# Designing a minibinder against a Bacteroidota thioredoxin family protein

The target was a thioredoxin family protein from Bacteroidota.

Target sequence: MTFQDYLELFEHIVSGKLTQPPYDETDMLDYTKMNYTRMNRWLKTGQILPALNLAIKNIQQSQVWELITEPWCGDAAHSVPFIYLLSELNPNIHLNIQLRDSGSEIDQYLYHGAKAIPRLIVRNDRQEDIFIWGPRPHDAQQLFLQLKGDNTSYEDLKIQIQHWYNQNKGVMLQEEIMAGLVK

Starting minibinder: NMTDEEAAREIERLLPKLQANNYTEEEGLRFERLFDRYGEHIIATSGDEAMIEAAKAARRFLYLFLH

Structure prediction before any mutation:
Amino acid sequence: MTFQDYLELFEHIVSGKLTQPPYDETDMLDYTKMNYTRMNRWLKTGQILPALNLAIKNIQQSQVWELITEPWCGDAAHSVPFIYLLSELNPNIHLNIQLRDSGSEIDQYLYHGAKAIPRLIVRNDRQEDIFIWGPRPHDAQQLFLQLKGDNTSYEDLKIQIQHWYNQNKGVMLQEEIMAGLVK
Amino acid sequence: NMTDEEAAREIERLLPKLQANNYTEEEGLRFERLFDRYGEHIIATSGDEAMIEAAKAARRFLYLFLH
């Protein structure tokens, strides 16, 4: 689907126009409402690194950006908006959204055996994978592993990961994408 | 090949271990695979409310805390 289709799906879920699983459960719906707010904030206020803006604008060949995500995913709420903003910088980039649980390629892009999202697959004009990113920026993943190793409650773990994303403001995600694209 | 009841019991056994962060990598992957294969089917088709609630609890934990 397009990013506009994804936004419309997301809006229909949070407004109650769609009640399909898992959004028929109150806890899942409430968390998804927070993700919608987070994503819209980054779409409005997110800053693109000048070096990455330049690198993307210099891409001469067509690329497809396959982005595997779901509205219920908290990590995706902080990553997807930046990936969209980056894709809009160059008409050679074609962003496509795949819903993890609705016919996606996730089984070919497992993270340590798990269906972790978001996953960005960048393909060249020959449909070859040139770069795979996700599910988290390096330091967010290291924080998660540290908190898990410290037996942090899962509620406190969520709070600290959210704080990390709010402080980082999409910087590490963009640095990692730039490193993958320049290869 | 497991029945829905066997899968629900194994999910119920594993979920407290995951919630307490007292599980191995293999147990975590097994829990994810059990939910992937049986979880939505149990929620959609089971006549047993206890099995449905076990699978729903598993889904909430996976989606809210592991992803």

All structures and changes in binding described here were predicted by computation, not measured.

## The loop before helix 2 and the contacts near it

The first mutant, carrying Y23W and K56R, was predicted to bind better than the starting design. In the binder's loop, Y23 had both rested against target K148 and hydrogen-bonded to it, whereas tryptophan kept only the packing. On helix 3, R56 lay against target E25 much as the lysine had. The new contacts appeared on helix 2, where binder E32 met target A114 and hydrogen-bonded to the backbone of target K115, and binder E40 reached target P21. The gain could not be assigned to either swap, and both were carried forward.

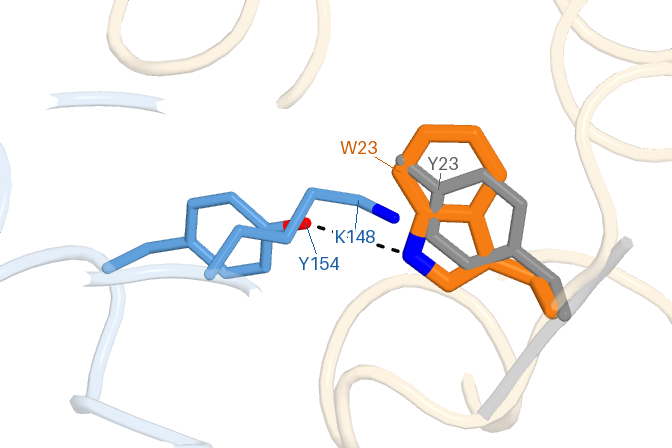
Y23W beside target K148 and Y154, with the old side chain in gray, the new one in orange and the target's residues in blue. Dashes in these pictures mark polar contacts in a single prediction; the text follows the consensus of the predictions, so the two can differ.

For the E32M mutant, predicted affinity fell far below that of the best design so far. The model could no longer place the binder with confidence, so there were no new contacts to read. Methionine could in principle cover target A114, but it cannot match a carboxylate as a hydrogen-bond acceptor. I took this to mean that the polar link to the backbone of target K115 mattered.

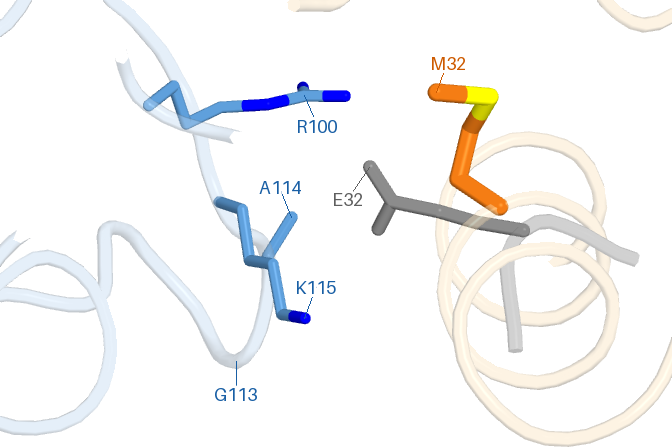
E32M with target R100, G113, A114 and K115.

## Helix 3, the C-terminus and the loop

Y63R with F65N gave a much worse predicted binder, again without a reliable docked structure. Both original residues were helix 3 aromatics. Y63 had nestled among target P22, M28 and W72 and hydrogen-bonded to target D101, while F65 had leaned on target Y154 and E155. Trading broad rings for charged or polar groups plausibly spoiled this packing, though either swap could have been responsible.

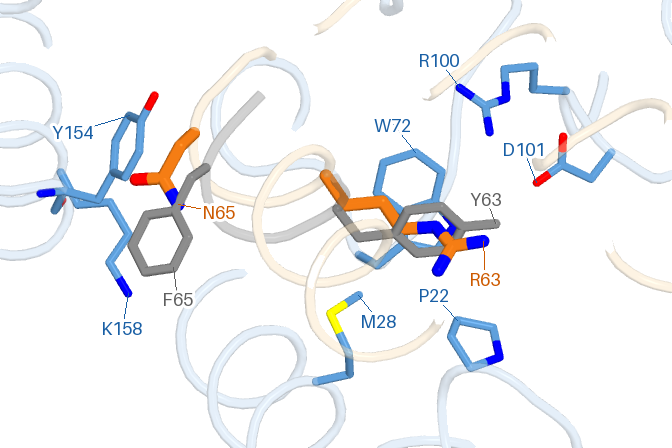
Y63R and F65N with target P22, M28, W72, D101, Y154 and K158.

The predicted effect of H67Y was stronger binding. At the binder's C-terminus, histidine had touched only target W72 in the best design so far. Tyrosine kept that contact and also reached target R100 and K115. A larger ring suits such neighbours, since it can lie against both an indole and the long side chains of arginine and lysine. That wider coverage probably explained the gain, and Y67 was kept.

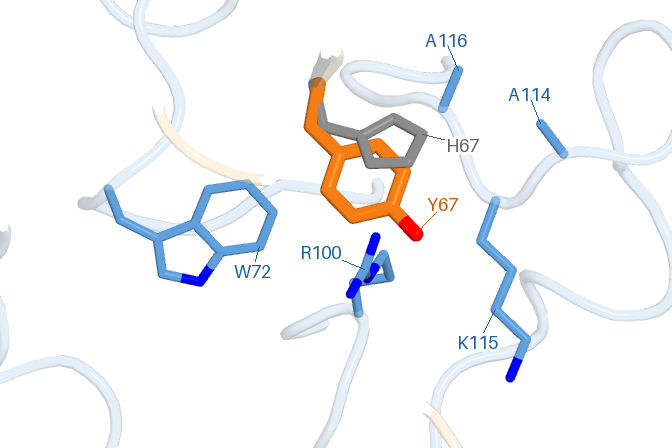
H67Y with target W72, R100, A114, K115 and A116.

Carrying N21D and F61L, the binder was expected to interact far more weakly than the best design so far, and its placement became uncertain. In the loop, N21 had sat against target K148 and made hydrogen bonds to its backbone and to target N151 and Y154. On helix 3, F61 had also contacted target Y154. Aspartate lacks the amide's donor group and leucine lacks the ring, so either loss, or both, may have undone this patch.

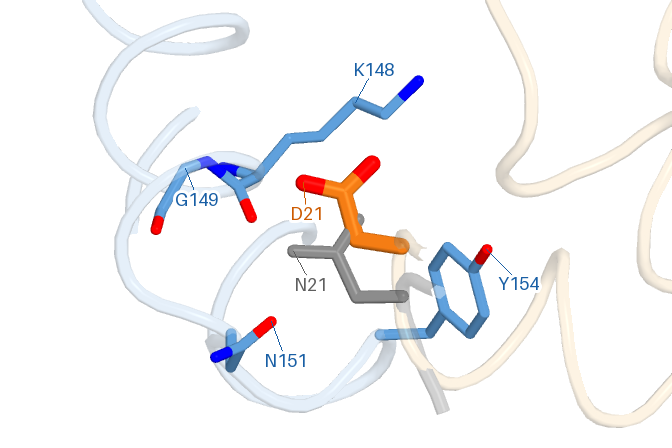
N21D with target K148, G149, N151 and Y154.

The mutant combining W23Y and L64I was predicted to bind better. Binder W23 had by then been touching target K148 and hydrogen-bonding to target Y154, and the restored tyrosine hydrogen-bonded to K148 instead. On helix 3, isoleucine kept the leucine's contacts with target M28 and Y31 and added target K158. Binder R60 also picked up target M28, while binder N21 lost its bond to target Y154. Snugger hydrophobic packing was a reasonable explanation, but neither swap was tested alone. Both stayed, so the best design so far differed from the start by K56R, L64I and H67Y.

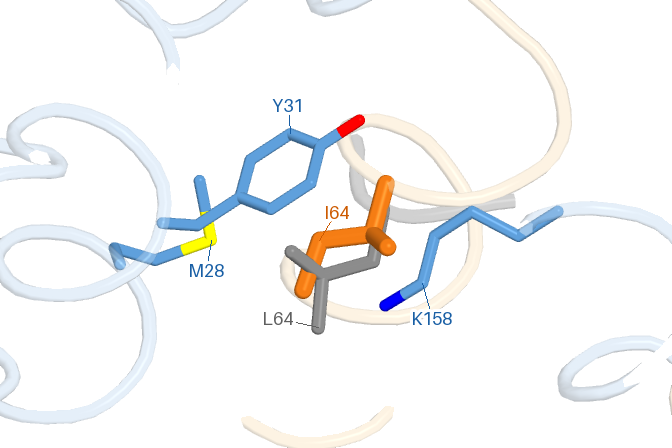
L64I with target M28, Y31 and K158.

With R59D and F65L, both on helix 3, computed affinity dropped steeply and no trustworthy complex emerged. R59 had lain over target P22 and formed salt bridges with target D24 and E25, so an aspartate there would face like charges. F65 had spanned target Y154, E155 and K158, a surface that leucine might cover less well. Charge repulsion was an obvious suspect, but the pair did not separate it from loss of the ring.

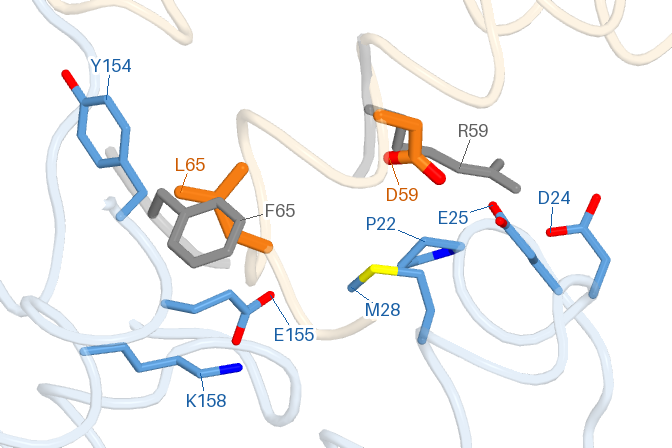
R59D and F65L, overlaid on the earlier design's pose, with target P22, D24, E25, Y154, E155 and K158.

## Outlying positions and helix 2

R9A with E49P left predicted binding about unchanged. Neither position 9 on helix 1 nor position 49 on helix 3 made a consistent contact with the target, before or after, which probably explained the tolerance. Binder L66 came to touch target Y154 without evident benefit, and the swaps were not kept.

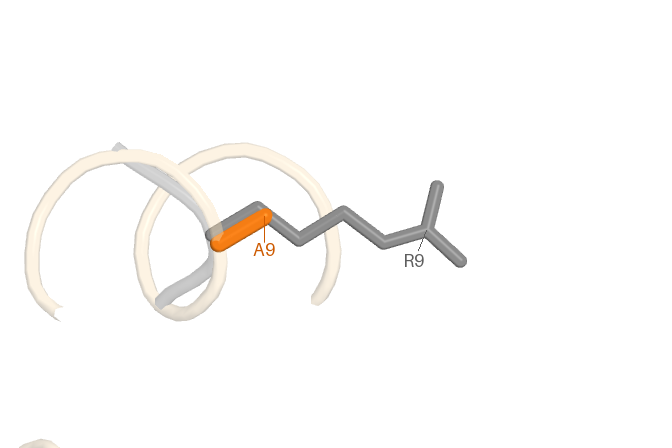
R9A, with no target residue near enough to be drawn.

The predicted effect of E40Q was weaker binding. The helix 2 glutamate had rested on target P21, whereas glutamine only grazed it, and a new contact between binder L66 and target Y154 did not compensate. The side chains are nearly the same size, so charge may have mattered, but the contacts showed no charged partner to account for that.

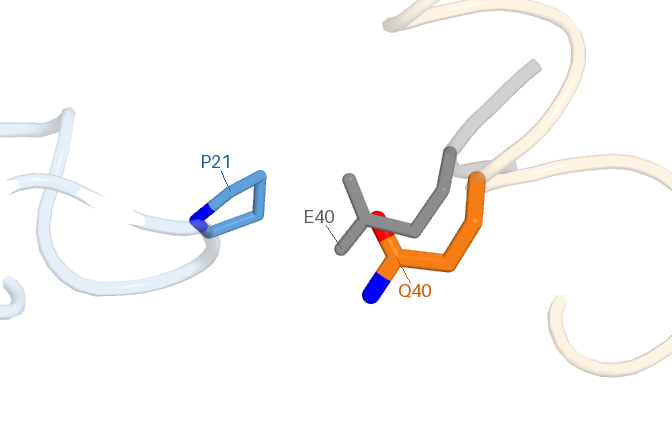
E40Q next to target P21.

Carrying E32F and Y63R, the binder formed a much weaker predicted interaction, with no dependable binding geometry. Phenylalanine could not supply the hydrogen bond from position 32 to the backbone of target K115, and arginine removed the ring that had sat among target P22, M28 and W72. The result agreed with the earlier losses involving these positions. However, replacing E32 had already been very costly by itself, so this said little about Y63R alone.

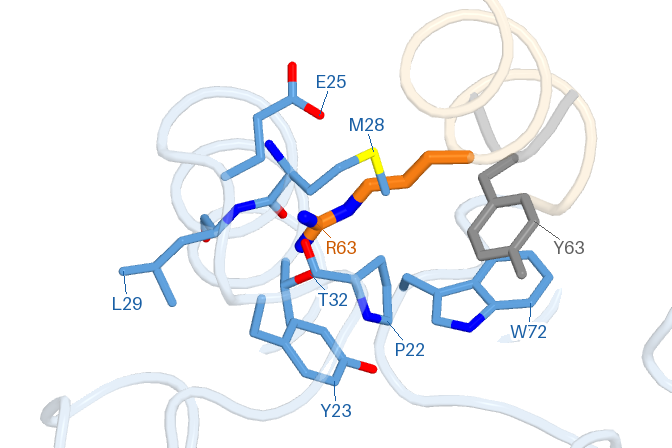
Y63R, overlaid on the earlier design's pose, with target P22, E25, M28 and W72.

The mutant with L29D and I43N, both on helix 2, was predicted to bind far worse and could not be docked convincingly. L29 had covered target G113 and A114, small residues that offer an aspartate no countercharge. I43 had only brushed target D24. Burying a charge at position 29 seemed the likelier problem, although an effect of I43N could not be excluded.

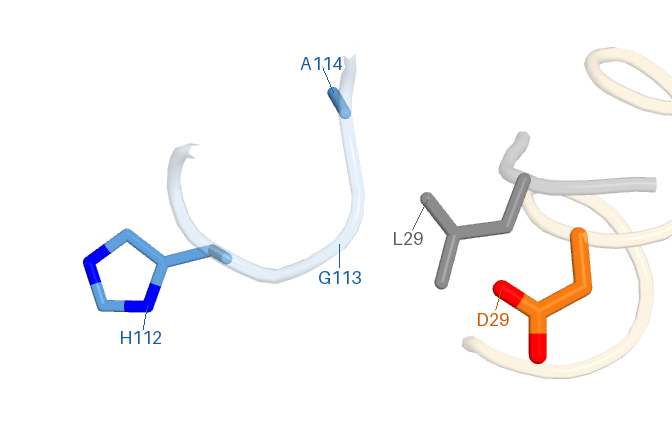
L29D, overlaid on the earlier design's pose, with target H112, G113 and A114.

## Around target K148, Y154, E25 and K115

For N21G, modelled affinity fell. Asparagine had lain against target K148 and hydrogen-bonded to its backbone, whereas glycine made only glancing contact with target K148 and N151. Binder Y23 exchanged its hydrogen bond to target K148 for packing, and binder F65 lost target E155. New hydrogen bonds from the backbones of binder F65 and Y67, to target R136 and I117 respectively, did not make up the difference. Consistent with the earlier mutant containing N21D, the amide appeared to help anchor the loop.

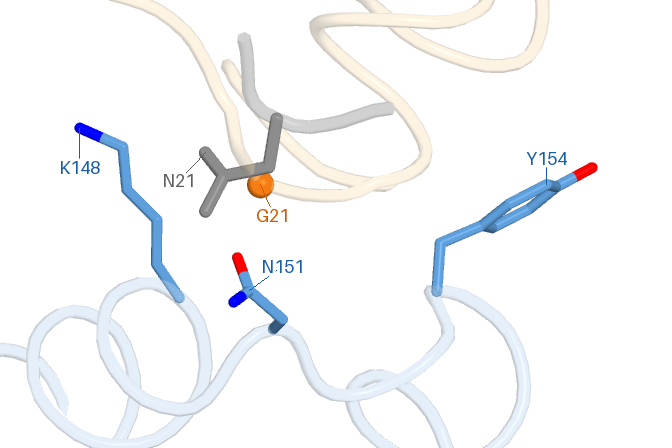
N21G with target K148, N151 and Y154.

F65Y brought no real change in predicted binding. The helix 3 ring still lay against target Y154 and K158, and its contact with target E155 became a hydrogen bond. Binder L66 gained target Y154, while binder N21 lost its packing against target K148. The site apparently accepted either ring, with no net reward for the hydroxyl, and F65 was retained.

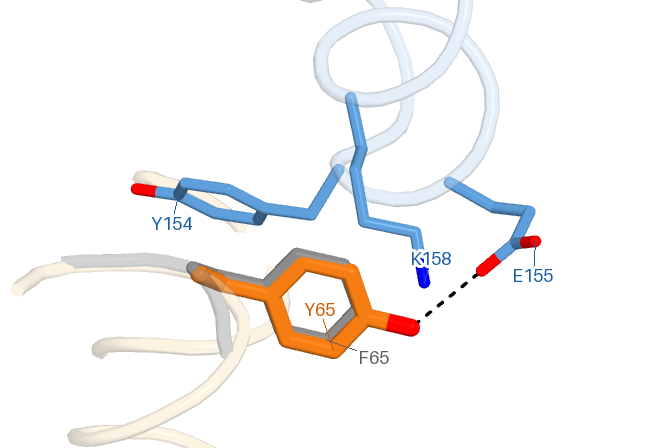
F65Y with target Y154, E155 and K158.

The predicted effect of R60V was much weaker binding. Arginine had stretched from helix 3 across target E25, D27 and M28, forming a salt bridge with E25, and the short valine scarcely reached any of them. Binder R56 took up a salt bridge to target E25, but binder L29, E40 and Y67 lost contacts with target A114, P21 and K115, respectively. This single swap suggested that the acidic patch needed the reach or charge of R60, probably both.

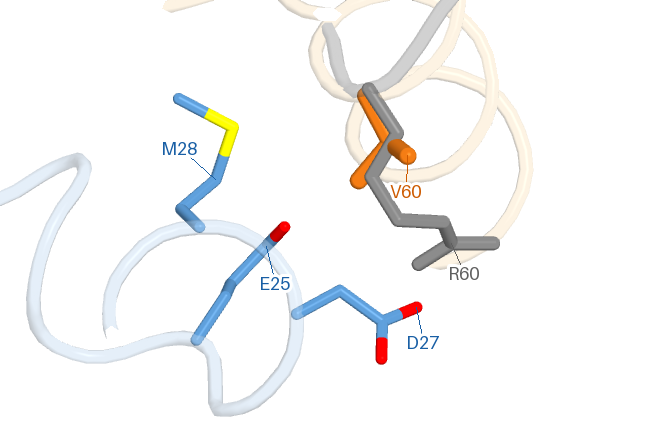
R60V with target E25, D27 and M28.

Carrying Y23S and D36W, the binder was predicted to hold the target far more weakly than the best design so far. In the loop, serine lost the tyrosine's hydrogen bond to target K148 and found no stable partner. On helix 2, tryptophan lay against target R100 but gave up the aspartate's salt bridge with target K115. Binder L29 also left target G113 and A114, and binder E32 lost its bond to the target backbone. New contacts from binder N21 and L66 did not offset this. Helix 2 seemed to have lost its grip, though the two swaps could not be disentangled.

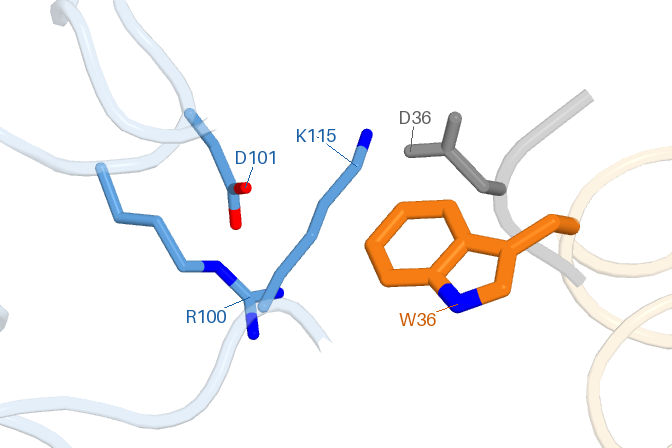
D36W with target R100, D101 and K115.

## What this target wants from a binder

The best design overall carried K56R, L64I and H67Y. It was predicted to bind far better than the start, with a confidently modelled interface.

Final sequence: NMTDEEAAREIERLLPKLQANNYTEEEGLRFERLFDRYGEHIIATSGDEAMIEAARAARRFLYIFLY

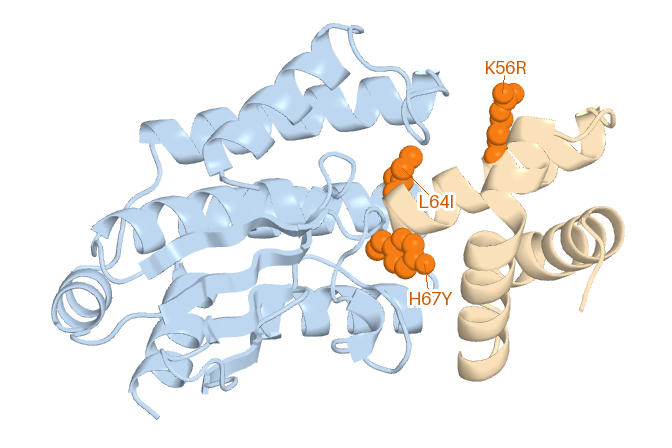
The final complex, with the target in pale blue, the binder in pale orange and the side chains that differ from the start as orange spheres.

On helix 3, the predictions favored long, basic side chains facing the target's acidic D24, E25 and D27, most clearly R60, alongside R59 and R56. They also favored nonpolar packing from binder Y63 and I64 around target M28, and rings at binder 61 and 65 against target Y154, with phenylalanine or tyrosine serving at 65. The clearest isolated gain was binder Y67, spanning target W72, R100 and K115.

On helix 2, they favored acidic E32 and D36 facing target K115, a nonpolar L29 over target G113 and A114, and E40 beside target P21. In the loop, they favored an amide at 21 and an aromatic at 23, both directed at target K148.

The single swaps argued against removing the carboxylate at binder 32 or 40, or shortening 21 or 60. With less certainty, the paired swaps argued against acids at 21, 29 or 59, bulk at 36, and loss of the interface rings. Changing the outlying positions 9 and 49 brought no predicted benefit.